# Reshaping a minibinder against a sugar ABC transporter ATPase

The target was a sugar ABC transporter ATPase from Enterocloster clostridioformis, and the binder was a helical minibinder of 69 residues. All structures and outcomes here were computed, and none was tested by experiment.

Target sequence: MIDRIIIGENRKAGREITRSQAEPGGRAVLLSVREVRARELRDVSFHVCPGEVVGFIHPEDTYCREIVRLLSGELKVESGSAWLAGRQVELAGGRKNMVRRGFGYIEDYKKSLFPKLDVAENLTIAGLEYFAPGVGVRKKLEQAVACDYLTLLDIREEDLKRPIETLSHRCQLNVALYKWIIAKARLIVIDNLFSGTDILMRNSVREFLEFAKSRGIGVVYCSPNERELASVCDRLYELAEGKVSCR

Starting design: MEEKLKSMDDVEEAIIKFFREEKKKGNYDEDKVADKFEKRYGESLKELFDGGQSDLYDLFLVNVVRRLQ

Structure prediction before any mutation:
Amino acid sequence: MIDRIIIGENRKAGREITRSQAEPGGRAVLLSVREVRARELRDVSFHVCPGEVVGFIHPEDTYCREIVRLLSGELKVESGSAWLAGRQVELAGGRKNMVRRGFGYIEDYKKSLFPKLDVAENLTIAGLEYFAPGVGVRKKLEQAVACDYLTLLDIREEDLKRPIETLSHRCQLNVALYKWIIAKARLIVIDNLFSGTDILMRNSVREFLEFAKSRGIGVVYCSPNERELASVCDRLYELAEGKVSCR
Amino acid sequence: MEEKLKSMDDVEEAIIKFFREEKKKGNYDEDKVADKFEKRYGESLKELFDGGQSDLYDLFLVNVVRRLQ
Repeated sequence: MIDRIIIGENRKAGREITRSQAEPGGRAVLLSVREVRARELRDVSFHVCPGEVVGFIHPEDTYCREIVRLLSGELKVESGSAWLAGRQVELAGGRKNMVRRGFGYIEDYKKSLFPKLDVAENLTIAGLEYFAPGVGVRKKLEQAVACDYLTLLDIREEDLKRPIETLSHRCQLNVALYKWIIAKARLIVIDNLFSGTDILMRNSVREFLEFAKSRGIGVVYCSPNERELASVCDRLYELAEGKVSCR
Repeated sequence: MEEKLKSMDDVEEAIIKFFREEKKKGNYDEDKVADKFEKRYGESLKELFDGGQSDLYDLFLVNVVRRLQ
């Protein structure tokens, strides 16, 4: 793992040196959480590099959820700071505001979809500001973007107008995942995604993670299952007693 | 008014029409007009957007309203 050099160098140098100068091998830091205190989190520092999947091992479900809640803007931050792509971001205002700041969220994939909306609508709802500055143009752009996903979703063009609930569970999973690519999320937070999935769906999750990594998207992957974390993560942090340490 | 909204396109068209009509009445406070819209169309909106992430529904509405500048 290469994260120890990046973490140590950034902390040792502080903020007086740019992160690109502090990164061995030239890799920039995408997400930096610095000395955060919030509720049960006592002193949380960690980072995620572009194209990196970072996981958290924890002894209790409450602490696993606290990292998700922190990055969702759902905890009152008492001290510390966070930075995304070199810009300070406020960890506040709930997921609505964090999505605007470049975050995406995946939990129970069935609850991540609007079952009565069609495939194209579900794919684009998180990123509408990028497609349609005016009325009438959005629908054409929406369809064009969704057509790029037909092979991935294993559907035909006419299936794009079907309510998502009528399509296969694997299609539903992939829509729940890839909508964040379409929304241009920079960092995606995943919480316990393998729960209730079969082998083929887990392979779809792994394929999604490889796709996100190829696009330089960072991932924070939280799960109570250590085998799941080992199978998908590039680096692991341990969360214990409200503190984060490198594994 | 209880017009049935069956798609995101229907919702977008209804928002645009509703906000333009309210602006003609002198109502320029976007937050208050958005609250009026949700109150009037609430049953249809709940039916259409049931089951999903509420934060994304909220962002959809805000994005449409902000583009009416």

The binder's helix 1 laid Met8 against the target's Leu117, Glu121, Ile125 and Leu128, while Asp9 and Glu12 formed salt bridges with the target's Arg138. From helix 2, Leu48 and Phe49 also met Leu117. A loop carrying Gln53 led into helix 3, where Leu56, Tyr57 and Phe60 covered a hydrophobic patch including the target's Phe114 and Ile125.

Each variant was built from the incumbent, the best design up to that point, and compared with it. Throughout, residues numbered 95 and above belong to the target, and lower numbers to the binder.

## The loop and the start of helix 3

Changing glutamine 53 to leucine, in the loop, made the binder a poorer predicted partner than the starting design. Gln53 had rested against the target's Ser112 and hydrogen-bonded to Lys179, whereas leucine only grazed Arg95, Lys111 and Phe114. It apparently gave up a polar contact without finding a snug hydrophobic fit, and the substitution was dropped.

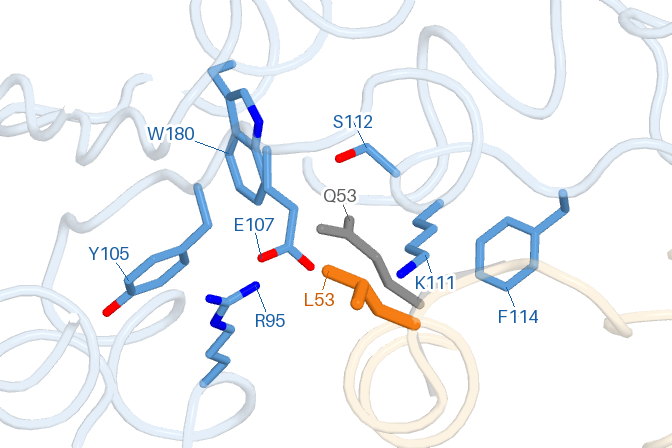
Glutamine 53 to leucine near the target's Lys111, Ser112 and Phe114, with the old side chain gray, the new one orange and target residues blue. Only one of the repeated predictions is pictured each time, with dashes for its possible hydrogen bonds; the text follows the consensus of the predictions, so the two can differ.

For aspartate 55 to glutamate, in helix 3, predicted binding moved in neither direction. Both side chains lay against the target's Arg95 and Lys96, so the extra methylene preserved the same charge beside the same basic partners. The starting design remained the incumbent.

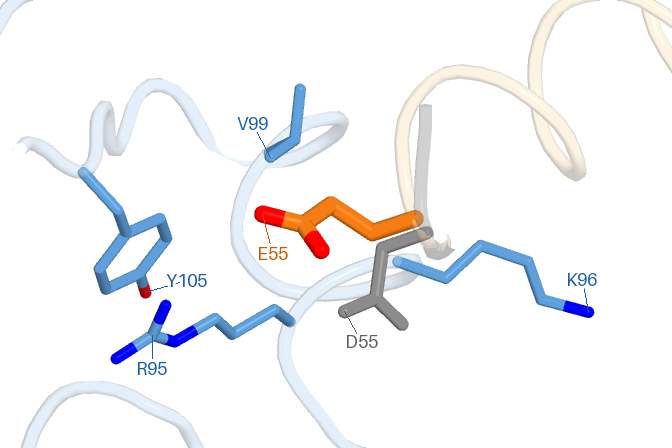
Aspartate 55 to glutamate beside the target's Arg95 and Lys96.

Glutamine 53 to proline made for a better binder in the prediction. The hydrogen bond to the target's Lys179 disappeared, but the ring settled along Ser112, Leu113 and Phe114, and the binder's Asn63 gained a hydrogen bond to Arg100. Proline is compact and restricts the backbone, so it may have held the loop in a shape suited to this stretch. This variant became the incumbent.

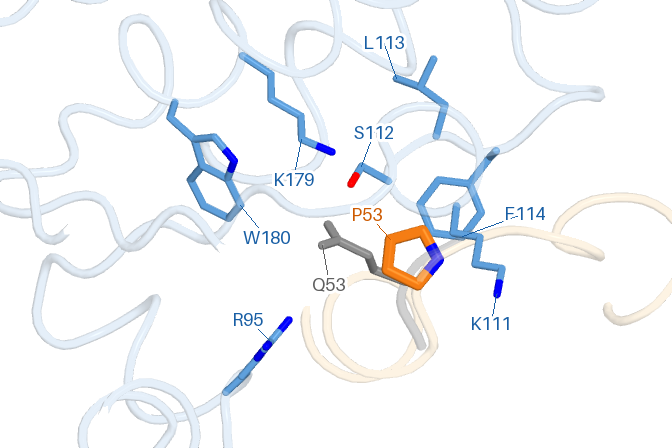
Glutamine 53 to proline with the target's Ser112, Leu113, Phe114 and Lys179.

Bearing tyrosine 57 to leucine, in helix 3, the binder was predicted to bind much more strongly. Both residues leaned on the target's Phe114, and the only change elsewhere was that Asp9 stopped packing against Lys139. The contacts did not explain so large a gain, although leucine favors helices and may have fitted more easily than a bulky ring with a hydroxyl. The new incumbent carried Pro53 and Leu57.

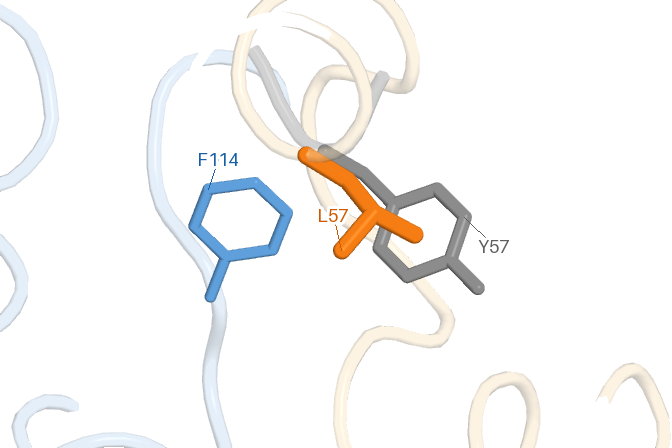
Tyrosine 57 to leucine against the target's Phe114.

## Around the target's Phe114

With glycine 52 to serine, in the loop, the modelled grip was far worse. Glycine had only skimmed the target's Lys111, Leu113, Phe114 and Pro115. Serine pressed against Phe114, but the binder's Leu57 lost that residue and Leu56 lost Ala126. Even a small side chain may have crowded the loop or disfavored a turn that glycine makes easily, so Gly52 stayed.

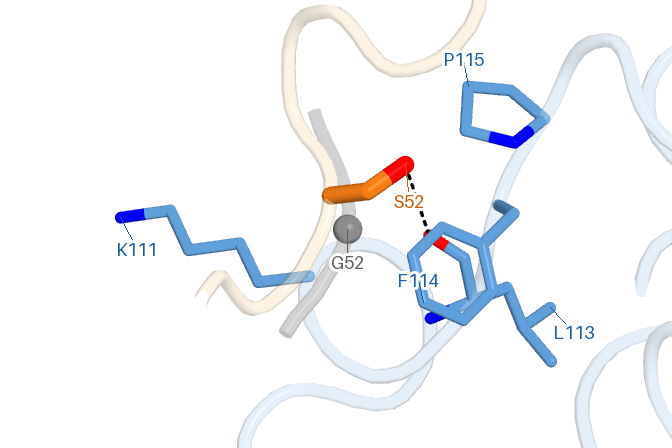
Glycine 52 to serine near the target's Leu113, Phe114 and Pro115.

Next door, glycine 51 to aspartate left predicted binding on par with the incumbent. Glycine had made only glancing contacts, while aspartate rested on the target's Pro115, and the binder's Arg67 gained a hydrogen bond to the backbone of Leu128. There was apparently room for a small polar group, but it brought no advantage and was not kept.

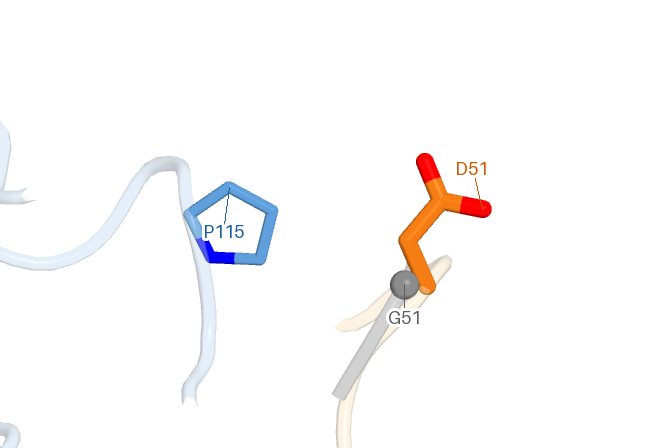
Glycine 51 to aspartate beside the target's Pro115.

Leucine 56 to phenylalanine, in helix 3, sent predicted binding sharply downward. Leucine had nestled among the target's Phe114, Ala126 and Trp180. The ring kept Phe114 and Trp180 but exchanged Ala126 for Lys179, suggesting that it was too large or rigid to sit in the same way. New contacts from Arg67 to Glu129 did not compensate, and Leu56 stayed.

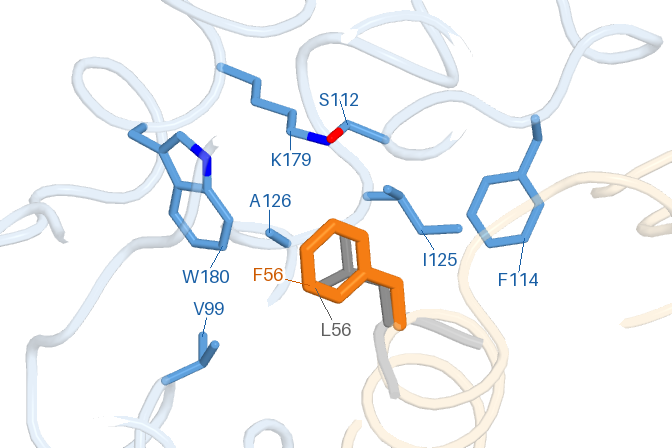
Leucine 56 to phenylalanine among the target's Phe114, Ala126, Lys179 and Trp180.

Combining phenylalanine 49 to isoleucine, in helix 2, with glycine 52 to phenylalanine made for a much worse predicted binder. Phe49 had covered the target's Phe114 and Leu117, with Gly52 lightly touching the same stretch. The variant could not be placed reliably on the target, so its contacts were unknown. Crowding at position 52 would agree with the serine result, but neither substitution could be blamed alone, and both were discarded.

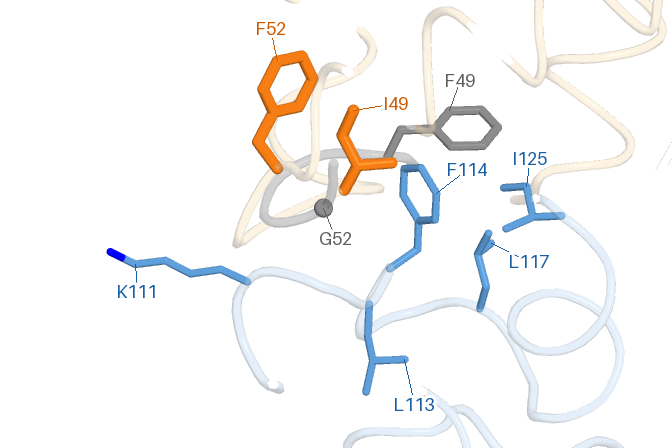
Phenylalanine 49 to isoleucine and glycine 52 to phenylalanine near the target's Leu113, Phe114 and Leu117.

## The end of helix 3 and the edge of the loop

Bearing leucine 68 to isoleucine, near the end of helix 3, the binder was expected to bind about as strongly as before. Both isomers packed against the target's Val135, so branching seemed to matter little. The binder's Arg66 lost a salt bridge that the incumbent made with Glu129, at no evident cost. Leucine was retained.

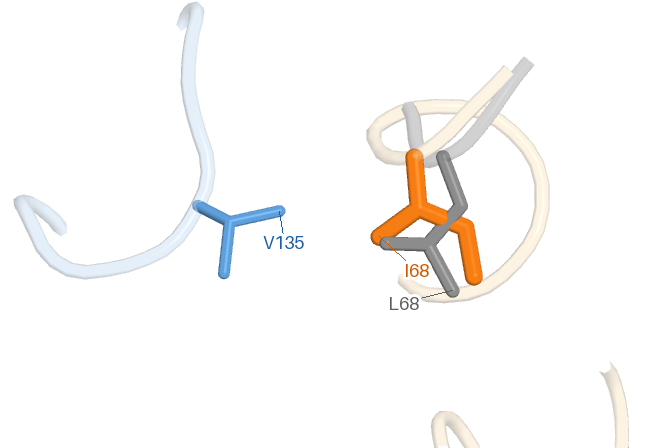
Leucine 68 to isoleucine against the target's Val135.

With leucine 68 to methionine, the predicted grip was again about the same. The flexible methionine only brushed the target's Val135, where leucine had packed, which suggested that this contact contributed little. The incumbent stood.

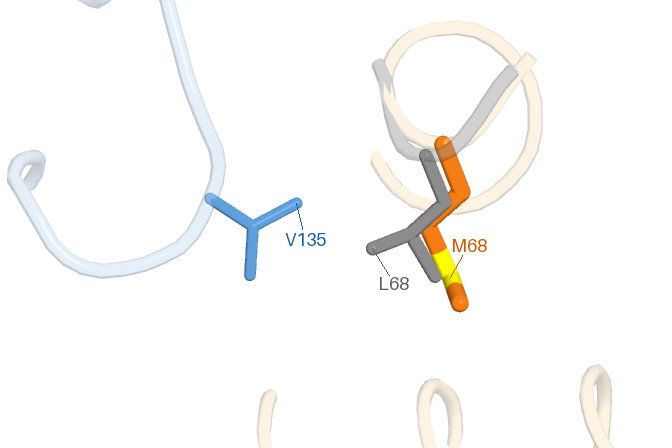
Leucine 68 to methionine near the target's Val135.

Aspartate 50 to lysine, in the loop, left the design level with the incumbent in predicted binding. Either residue scarcely reached the target's Pro115, which probably explained why reversing the charge mattered so little. Arg67 gained contacts with Glu129 to no net benefit, and Asp50 stayed.

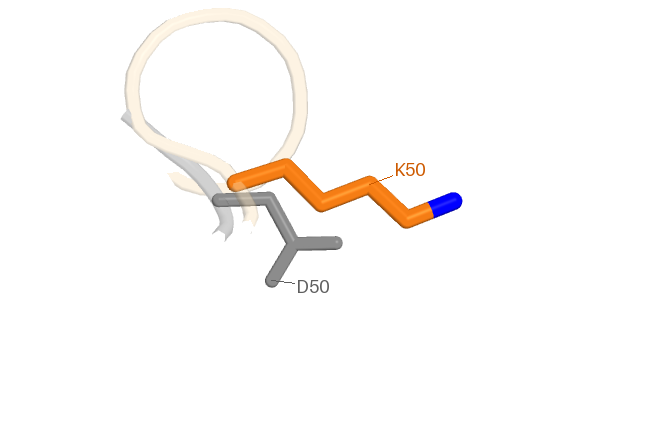
Aspartate 50 to lysine, with no target residue close enough to be drawn.

## The hydrophobic patch and its borders

For phenylalanine 60 to leucine, in helix 3, the predicted direction was downward. Leucine still met the target's Ile125 and Leu128, but presumably covered them less fully than the ring. The salt bridges from Asp9 to Arg138 and from Arg66 to Glu129 were also lost, and Arg67 came close to the like-charged Arg138. Phe60 was retained.

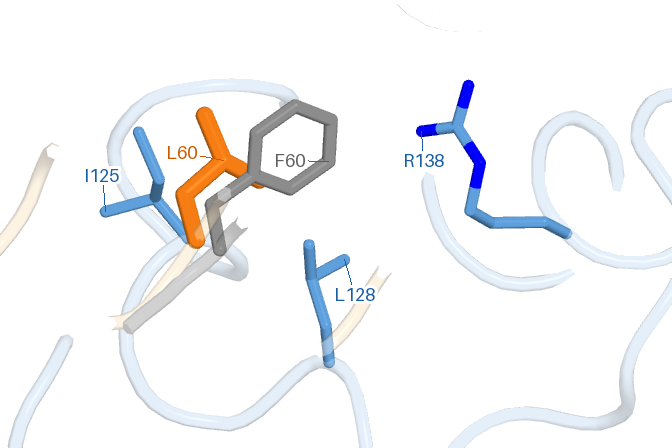
Phenylalanine 60 to leucine with the target's Ile125, Leu128 and Arg138.

Leucine 56 to alanine made for a weaker binder in the model. The methyl group still touched the target's Phe114 but no longer reached Ala126 or Trp180, probably leaving a gap. Taken with the phenylalanine variant, this pointed to a pocket suited to a medium-sized side chain, and leucine stayed.

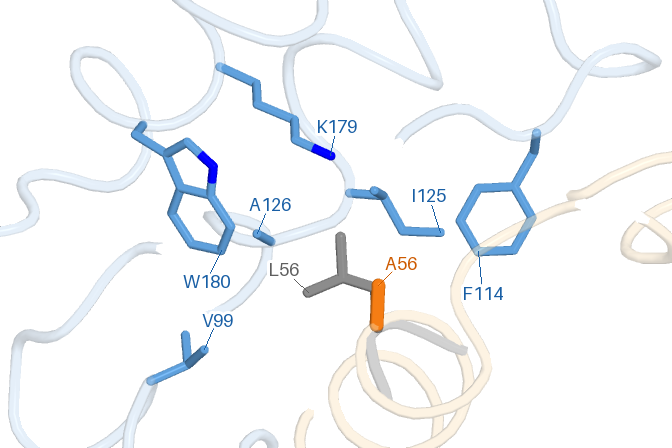
Leucine 56 to alanine among the target's Phe114, Ala126 and Trp180.

Bearing both phenylalanine 49 to arginine and arginine 67 to alanine, the binder was predicted to bind less strongly. Arg49 found no lasting partner in place of the target's Phe114 and Leu117. In helix 3, Ala67 rested on Pro133, which the arginine had only grazed, while Leu56 lost Ala126 and Arg66 lost its salt bridge. Removing the aromatic contact was a plausible cause, but the substitutions were not tested separately. Neither was kept.

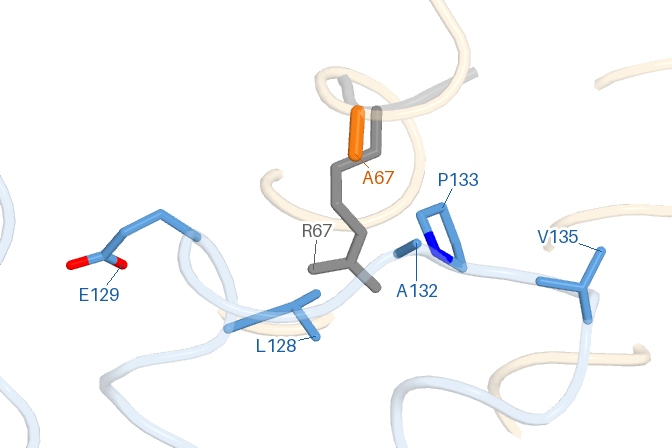
Arginine 67 to alanine near the target's Ala132, Pro133 and Val135.

With glycine 51 to tyrosine, the binder's predicted hold was far weaker. Like glycine, tyrosine made only faint contact with the target's Lys111 and Leu113, so the contacts offered little explanation. Since aspartate had been tolerated here, the ring's bulk was a likelier cause than the loss of glycine itself. Gly51 stayed.

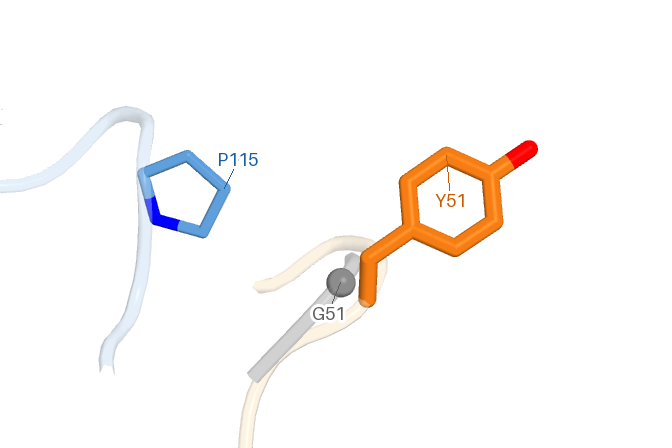
Glycine 51 to tyrosine near the target's Pro115.

Proline 53 to isoleucine left the binder far inferior to the incumbent in predicted binding. Proline's packing along the target's Ser112, Leu113 and Phe114 shrank to a light touch on Phe114, while Leu57 lost Phe114 and Leu59 lost Lys96. As with leucine earlier, hydrophobicity alone did not suffice, suggesting that proline's shape and rigidity mattered. Pro53 was retained.

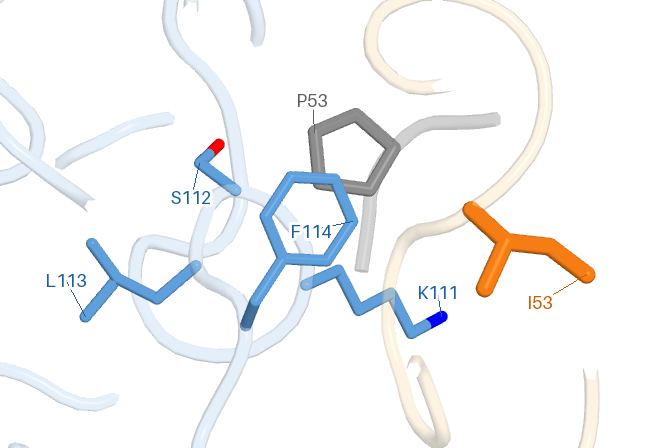
Proline 53 to isoleucine with the target's Ser112, Leu113 and Phe114.

Pairing aspartate 55 to glutamate with aspartate 58 to phenylalanine, both in helix 3, moved predicted binding upward. In the incumbent, Asp55 had packed only against the target's Arg95, whereas Glu55 also reached Lys96. Phe58 took over Asp58's contact with Lys96, whose long carbon chain can suit an aromatic ring. Elsewhere, Leu56 gained Ile125 and Arg67 hydrogen-bonded to the backbone of Leu128 and Glu129, although Asp31 lost a salt bridge to Lys96. Glu55 alone had been neutral, but in a different background, so the gain could be credited only to the pair. Both were carried forward.

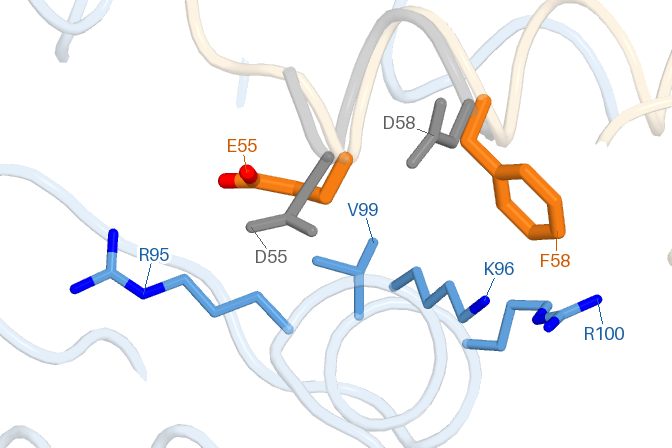
Aspartate 55 to glutamate and aspartate 58 to phenylalanine beside the target's Arg95 and Lys96.

## The whole interface

The best design overall carried Pro53, Glu55, Leu57 and Phe58. It was predicted to bind far better than the starting design, and its interface was modelled with confidence.

Final design: MEEKLKSMDDVEEAIIKFFREEKKKGNYDEDKVADKFEKRYGESLKELFDGGPSELLFLFLVNVVRRLQ

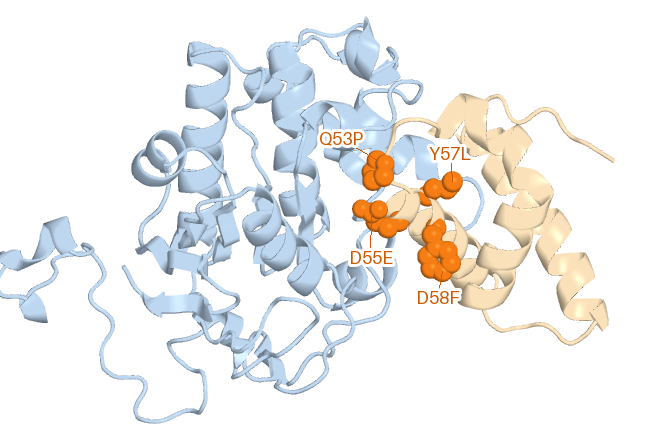
The final complex, with the target pale blue, the binder pale orange and the side chains that differ from the start as orange spheres.

The predictions favored close hydrophobic packing over the target's Phe114, Leu117, Ile125, Ala126 and Leu128. On the binder, that meant leucine at 56 and 57, phenylalanine at 60, and probably phenylalanine at 49, which was never changed alone. In the loop they favored proline at 53, glycine at 52 and a small residue at 51.

At the border, they favored Glu55 together with Phe58 against the target's Arg95 and Lys96. The binder's Met8 packing and the salt bridges from Asp9 and Glu12 to Arg138 were present in the final model, though never tested directly. Positions 50 and 68 tolerated the substitutions tried. The predictions argued against bulk at 51, even a small side chain at 52, branched aliphatic residues at 53, an aromatic ring or a mere methyl at 56, and a smaller side chain at 60.